Helical minibinder variants against a bacterial molybdopterin oxidoreductase

The surface this binder covered on its target, a bacterial molybdopterin oxidoreductase, was a stretch of beta strands bordered by loops and helices, where small side chains sat among charged ones. The binder was an 87-residue helical miniprotein. Nothing was assayed: every structure and every effect on binding was a model's prediction.

Target sequence: MEKNMICISCPIGCHLTVSYNENDVISHENIQVKGNKCPRGVIYGKEEILAPKRVVTATCAIDSGLMDRIPVKSTGAIMKEEIDGLLEELYRIRLKSPVKMGDVIISDYNKSGIDIVTSRSLLS

Starting binder: NREEELDYEFDLNLLVVDEMADSMGLSPTKKYEGYYELREHFEAMVKAGVSVEKAYEFYREVVGLRGIKSFDEAMRRIGEIARRLMQ

Modelled complex:
């Protein structure tokens, strides 16, 4: 199995090729990373296979005089496999103005230590 | 400040992409994929040093895509706009 990705761990933005045998137990030892210019690229490539995480950007419904949806974001990276459940929770949330940027909408999502916050203020 | 103004422009684009996906009845997972792709394009433009005025031009062109019936086509055109504005 080969996957191509861009390393975002440093400003260089290396094009990585990450390979592993999908029939083996997937581990740090069984993953090969090529194309990195520094050691951080190896770590990034392996972690993307073993435990992919993403900072989540999304929207929530809001009752306001100006707009029907407001942008929200996670305060840190969420396990990729937990994102669908998070989006389902966000779909059911209806906020009311006013809100201030940084207001916590979901605290400690799935015991991750990561919150979901509004990324904008809406005062009316 | 410039960073806050660019963050604001990204949020406007996010709302446009969200509206397009809703109008097409897409699942939350498909909407998230669009949000992620939009963030990648916007971050590339910021790294290329585009001005706030160029970020506003990007927003205006993204708004112009609201009539497109295919989400994949809309996202492809967003990428084309981003690449052009980085030149």
């Amino acid at each position: 199995m080969e996957k191509n990705m861009i390393c975002i761990s440093c400003p260089i933005g290396c094009h990585l090729t990450v390979s592993y045998n999908e029939n083996d137990v997937i581990s740090h030892e069984n993953i090969q990373v090529k194309g990195n210019k520094c050691p951080r690229g190896v770590i990034y490539g392996k972690e993307e296979i073993l435990a992919p995480k993403r900072v989540v950007t999304a929207t929530c419904a809001i009752d306001s005089g100006l707009m029907d949806r407001i942008p929200v974001k996670s305060t840190g990276a969420i396990m990729k496999e937990e994102i669908d459940g998070l989006l389902e929770e966000l779909y059911r949330i209806r906020l009311k103005s006013p809100v201030k940027m940084g207001d916590v909408i979901i605290s400690d999502y799935n015991k991750s230590g990561i919150d979901i916050v509004t990324s904008r203020s809406l005062l009316s | 400040n410039r960073e806050e103004e660019l963050d604001y422009e990204f949020d406007l684009n996010l709302l446009v992409v969200d509206e397009m996906a809703d109008s097409m009845g897409l699942s939350p997972t498909k909407k998230y994929e669009g949000y992620y792709e939009l963030r990648e394009h916007f971050e590339a433009m910021v790294k290329a040093g585009v001005s706030v005025e160029k970020a506003y031009e990007f927003y205006r062109e993204v708004v112009g895509l609201r009539g497109i019936k295919s989400f994949d086509e809309a996202m492809r055109r967003i990428g084309e706009i981003a690449r052009r504005l980085m030149q």

At the start, binder helix 1 laid F10, D11, L14, L15 and D18 across target T57, T59, R69 and P71. From helix 2, Y32 met target I83 and L87, Y35 met target A58, and Y36 met target R54. Each mutant was made from the best binder so far, the incumbent, and compared with it.

I'd call D22Y a predicted loser for binding. Binder D22, on helix 1, only grazed target R69, yet with tyrosine there the model could not place the binder reliably. A small acid may have suited the nearby arginine better than a bulky ring.

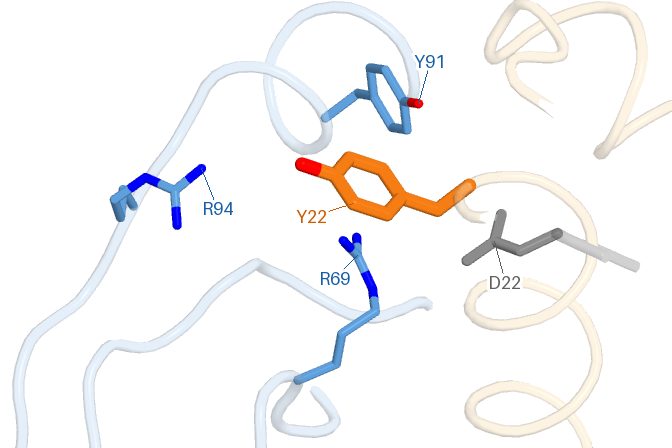
D22Y near target R69, Y91 and R94, with the old side chain gray, the new one orange and target residues blue. Only one of the repeated predictions is pictured each time, with dashes for its possible hydrogen bonds; the text goes by what most predictions agree on, which may be fewer bonds.

Given D22E, the model expected diminished binding, again without a dependable pose. Glutamate kept the negative charge near target R69, so charge alone could not explain both results. Perhaps the short side chain mattered, though such a faint contact offered little evidence. The start remained the incumbent.

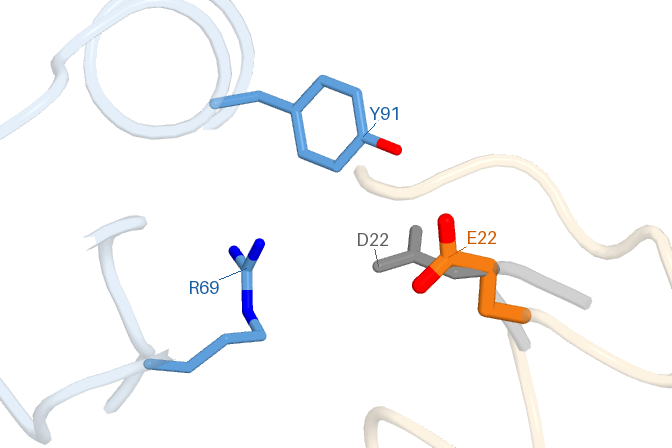
D22E shown with target R69 and Y91.

For L14Y, predicted binding was lower. Binder L14 had nestled against target T57, T59 and P71, whereas the mutant had no well-defined placement. I suspect the larger, rigid tyrosine was hard to fit between helix 1 and the target's strands.

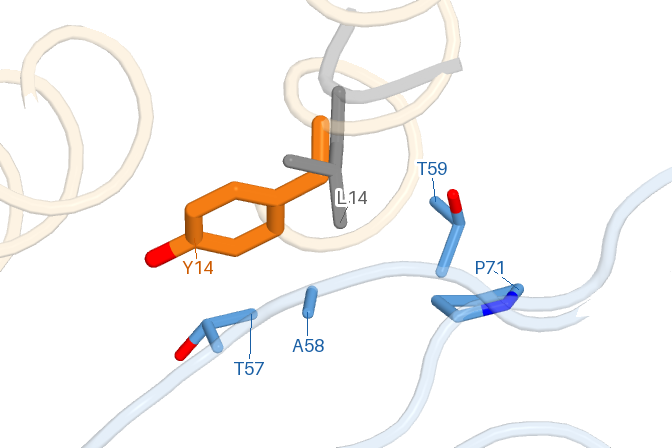
L14Y shown with target T57, A58, T59 and P71.

The model suggested that Y35F left affinity far higher than before. On binder helix 2, tyrosine had rested against target A58, while phenylalanine reached target T59 as well. The edit removed only a hydroxyl, which is costly to bury without a hydrogen-bond partner, so the bare ring probably sat more comfortably on this strand. This mutant became the incumbent.

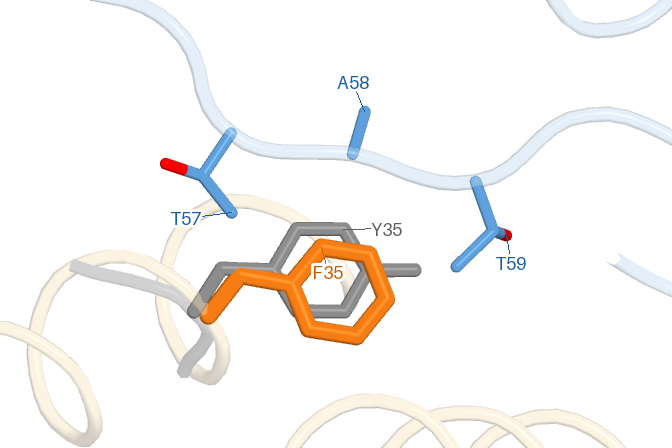
Y35F shown with target T57, A58 and T59.

Bearing F10I, the binder was predicted to bind much less strongly. Its F10, on helix 1, had leaned on target T57, but isoleucine made no lasting contact. Hydrophobic character apparently was not enough without the ring's reach.

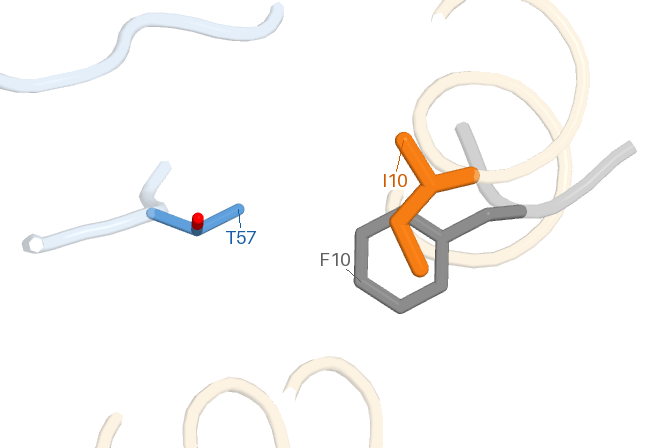
F10I shown with target T57.

I'd call Y36D a heavy loser for predicted binding. Binder Y36 had lain against target R54, and the aspartate mutant found no convincing pose. An acid beside an arginine sounds attractive, but an aromatic ring offers arginine a broad face to rest on, which a short carboxylate probably could not replace.

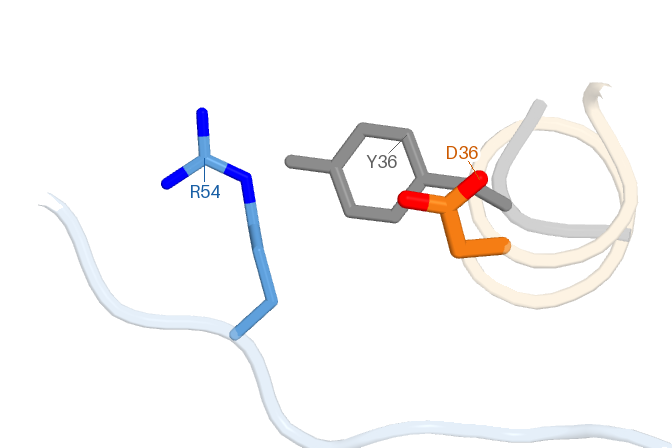
Y36D laid onto the earlier design's pose, with target R54.

Given F35T, the model expected sharply diminished binding. The binder's ring had covered target A58 and T59, and with threonine the docking became uncertain. Those target side chains are small, so the binder likely had to supply the bulk that filled the space above them.

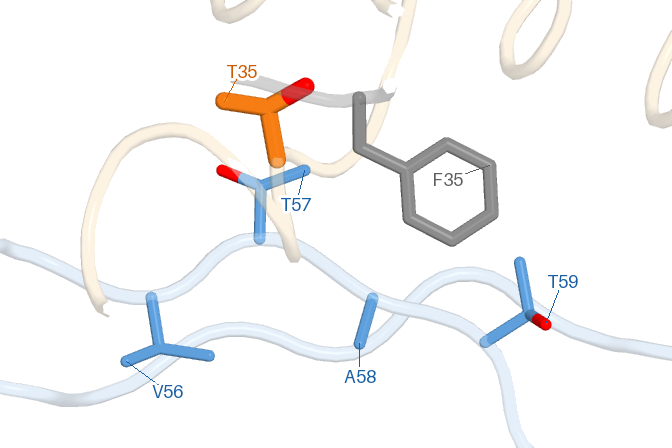
F35T laid onto the earlier design's pose, with target V56, T57, A58 and T59.

For D18Q, computed binding was far lower. Binder D18 had sat against target T59, hydrogen-bonded to it and formed a salt bridge with target R69. The mutant had no trustworthy pose. Glutamine can still hydrogen-bond, but it is longer and neutral, so both geometry and charge pairing may have suffered.

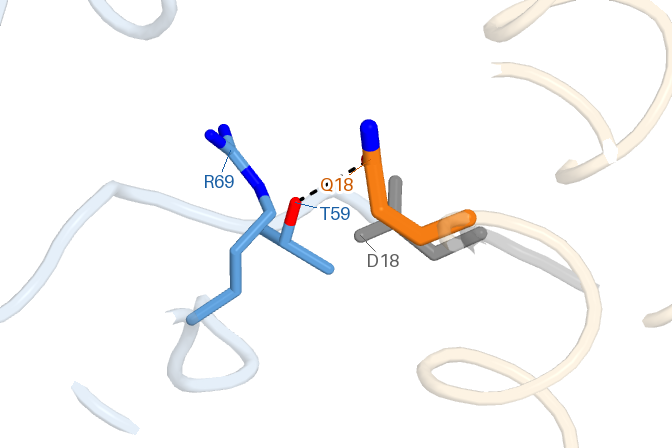
D18Q shown with target T59 and R69.

The model suggested that E40K left affinity higher than before. Binder E40, on helix 2, had no regular partner on the target, whereas lysine formed a salt bridge with target E48. Reversing the charge plausibly turned an idle position into an attractive one. The edit joined Y35F in the incumbent.

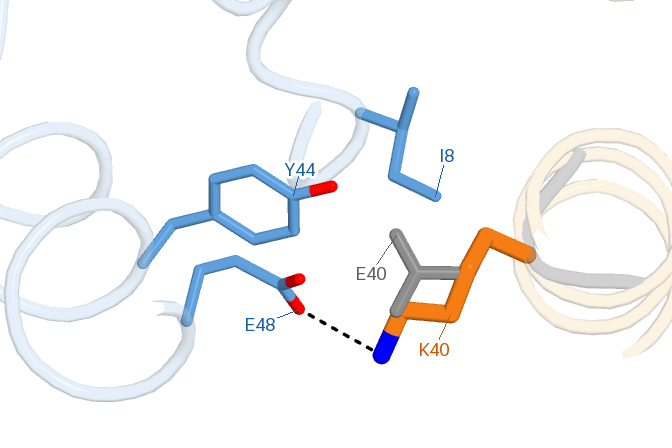
E40K with target I8, Y44 and E48, the old binder laid onto the new pose.

Bearing F10E, the binder was expected to bind far less strongly. In place of the ring's contact with target T57, there was no reliable pose to inspect. Taken with the isoleucine result, this suggested a need for a broad nonpolar surface, which glutamate lacks.

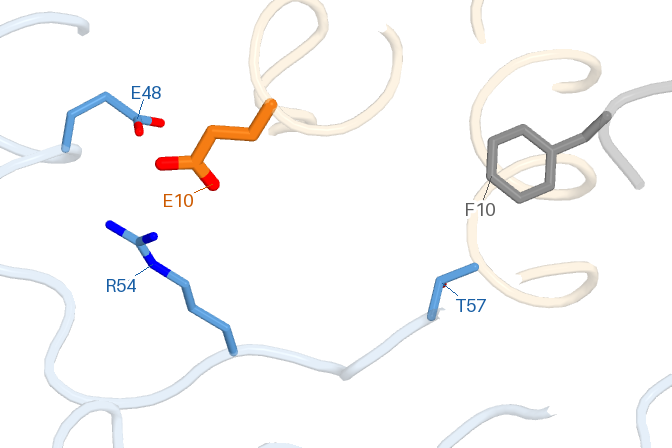
F10E laid onto the earlier design's pose, with target E48, R54 and T57.

I'd call R83Q neutral for predicted binding. On binder helix 4, arginine and glutamine both touched target G13, so that contact did not seem to need a positive charge. The incumbent kept its arginine.

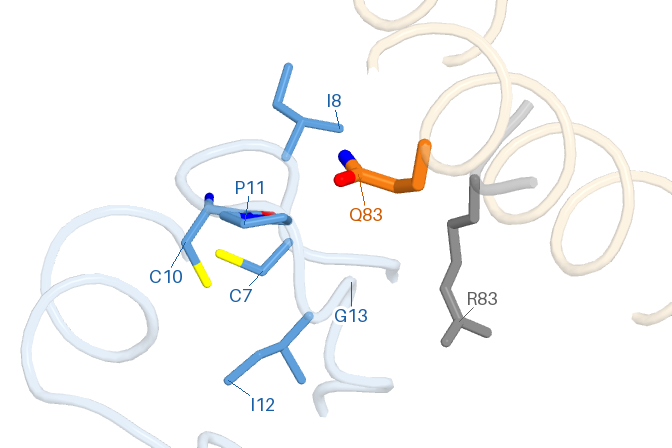
R83Q shown with target C10, P11, I12 and G13.

Given T29S, the model expected essentially unaltered binding. Serine preserved the hydrogen bond from binder helix 2 to target D84, suggesting that threonine's methyl group added little. Elsewhere, binder R39 lost its hydrogen bond to target T57 at no evident cost. The edit was not carried forward.

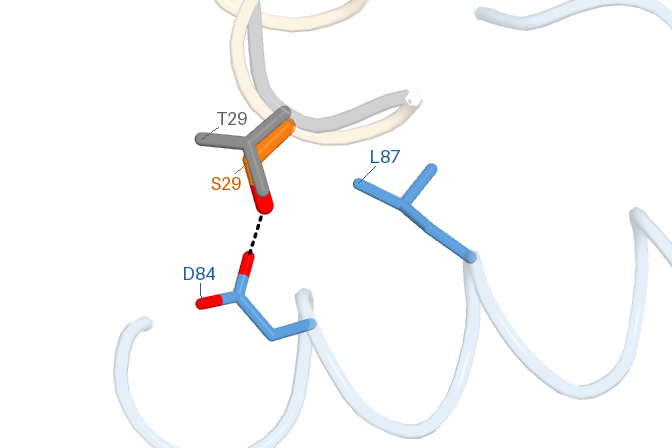
T29S shown with target D84 and L87.

For F10P/L15I, modelled binding was much lower. Proline gave up the binder's ring contact with target T57, while I15 kept leucine's contact with target P71 and added target I70. I suspect the proline, which tends to disrupt helices and removed a ring that already looked important, but this mutant alone could not separate the edits.

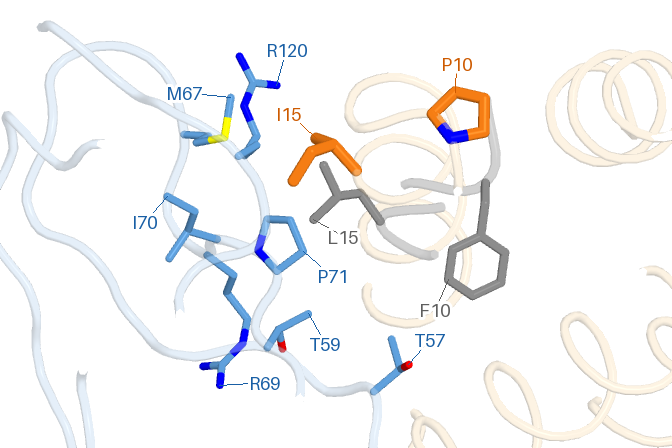
F10P/L15I shown with target T57, I70 and P71.

The model suggested that L14V/R39K raised affinity for the target. The smaller valine stayed on target T57 but let go of T59 and P71. Lysine traded arginine's hydrogen bond to target T57 for one to the backbone of target V55, and binder F35 gained contact with target T57. Trimmer side chains may have let that ring settle onto the strand, though neither edit could be credited alone. Both entered the incumbent.

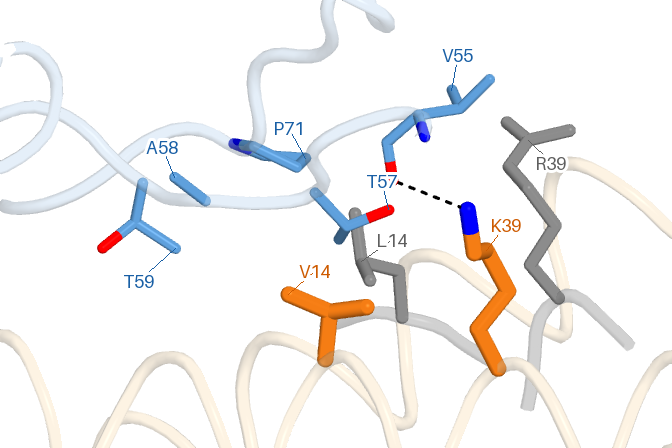
L14V/R39K shown with target V55, T57, A58, T59 and P71.

Bearing L15I, the binder was predicted to bind with about unchanged strength. Isoleucine retained target P71 and added M67. Binder R76 picked up target H15, and binder R83 touched target P11 and hydrogen-bonded to its backbone, while binder K47 lost its hydrogen bond to the backbone of target I8. The reshuffle brought no clear gain, so leucine stayed. It also pointed to proline as the likelier problem in F10P/L15I.

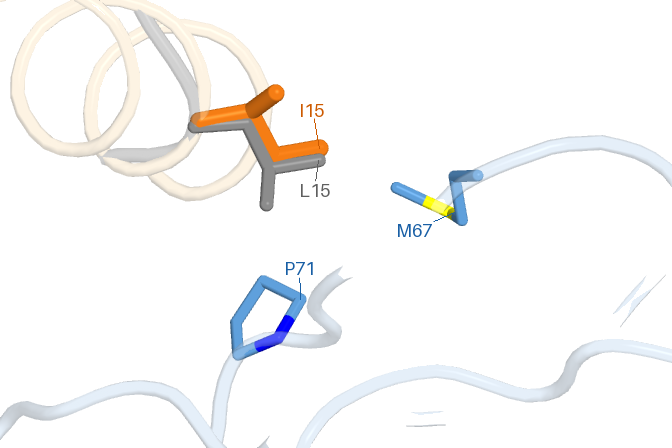
L15I with target M67 and P71, the old binder laid onto the new pose.

I'd call Y8F/N13T neutral for modelled binding. On binder helix 1, either ring at position 8 lay against target R120, so the hydroxyl looked dispensable, and neither residue at position 13 engaged the target consistently. Binder L15 gained contact with target I70, but the incumbent stood.

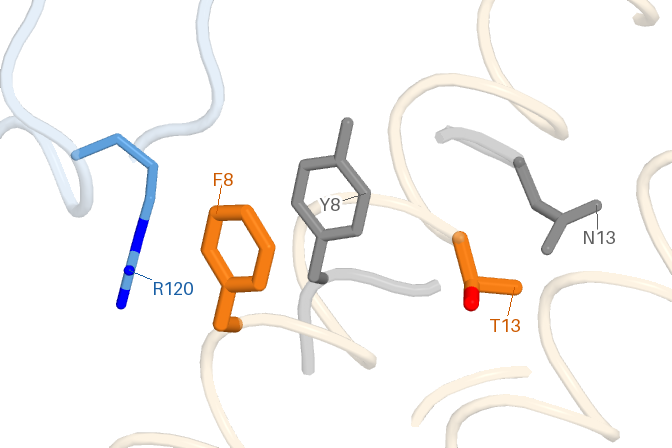
Y8F/N13T shown with target R120.

Given F35A, the model expected greatly diminished binding. Phenylalanine had spanned target T57, A58 and T59, while alanine reached only T57. Binder K47 also lost its hydrogen bond to the backbone of target I8. As with threonine, a small side chain seemed unable to cover this strand.

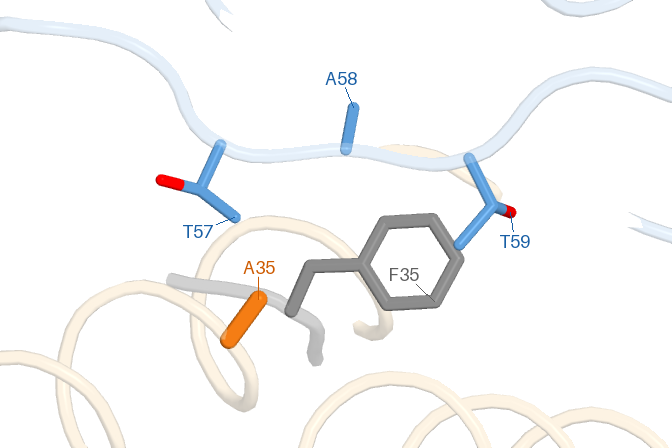
F35A shown with target T57, A58 and T59.

For L65F, predicted binding was roughly steady. Neither side chain, on binder helix 3, held a contact with the target. Elsewhere, binder D7 gained a salt bridge to target R120 and binder L15 met target I70, while binder K40 lost its bridge to target E48. Those shifts may have offset each other, though the contacts did not explain why they occurred. The edit was left out.

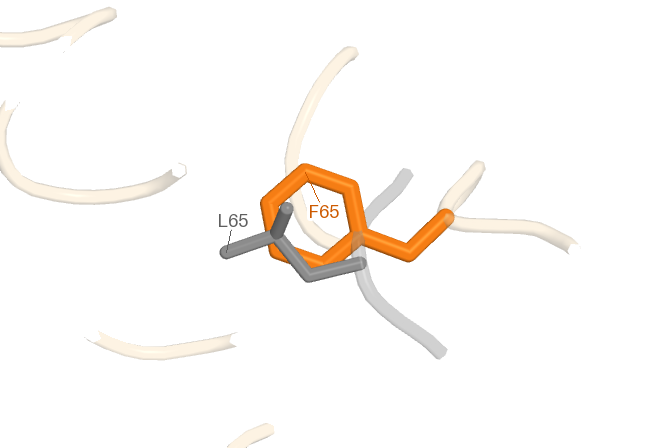
L65F, with no target residue close enough to be drawn.

The best design overall carried L14V/Y35F/R39K/E40K. It was predicted to bind far better than the start, and the model was confident in its interface.

Final binder: NREEELDYEFDLNVLVVDEMADSMGLSPTKKYEGFYELKKHFEAMVKAGVSVEKAYEFYREVVGLRGIKSFDEAMRRIGEIARRLMQ

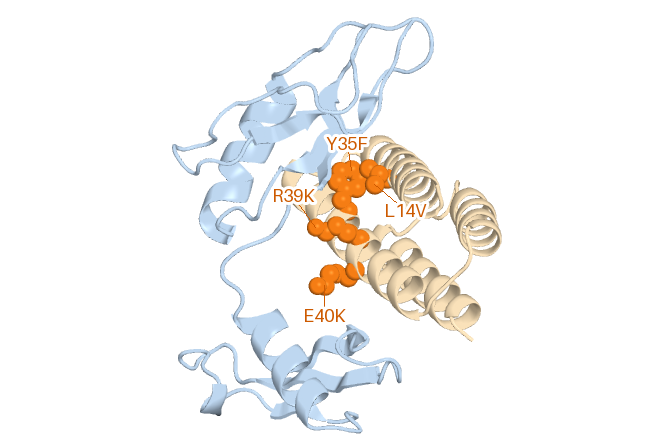
The whole final complex, with the target pale blue, the binder pale orange and side chains that differ from the start as orange spheres.

The predictions favored aromatic cover for the target strand from T57 to T59. At binder position 35 that meant phenylalanine, well ahead of tyrosine, threonine or alanine, and at position 10 it meant keeping phenylalanine on target T57. Around that center, they favored binder Y36 against target R54, the short acid D18 at target T59 and R69, and lysine at binder position 40 facing target E48. Binder V14 and K39 were favored as a pair, with the lysine reaching the target's backbone.

The predictions went against tyrosine at binder position 14, aspartate at 36, glutamine at 18, and either larger replacement for D22. They were largely indifferent to the edits tried at binder positions 8, 13, 15, 29, 65 and 83, even when new contacts appeared. For this target, I'd keep the rings over the central strand, avoid crowding beside them, and match the charges around their edge.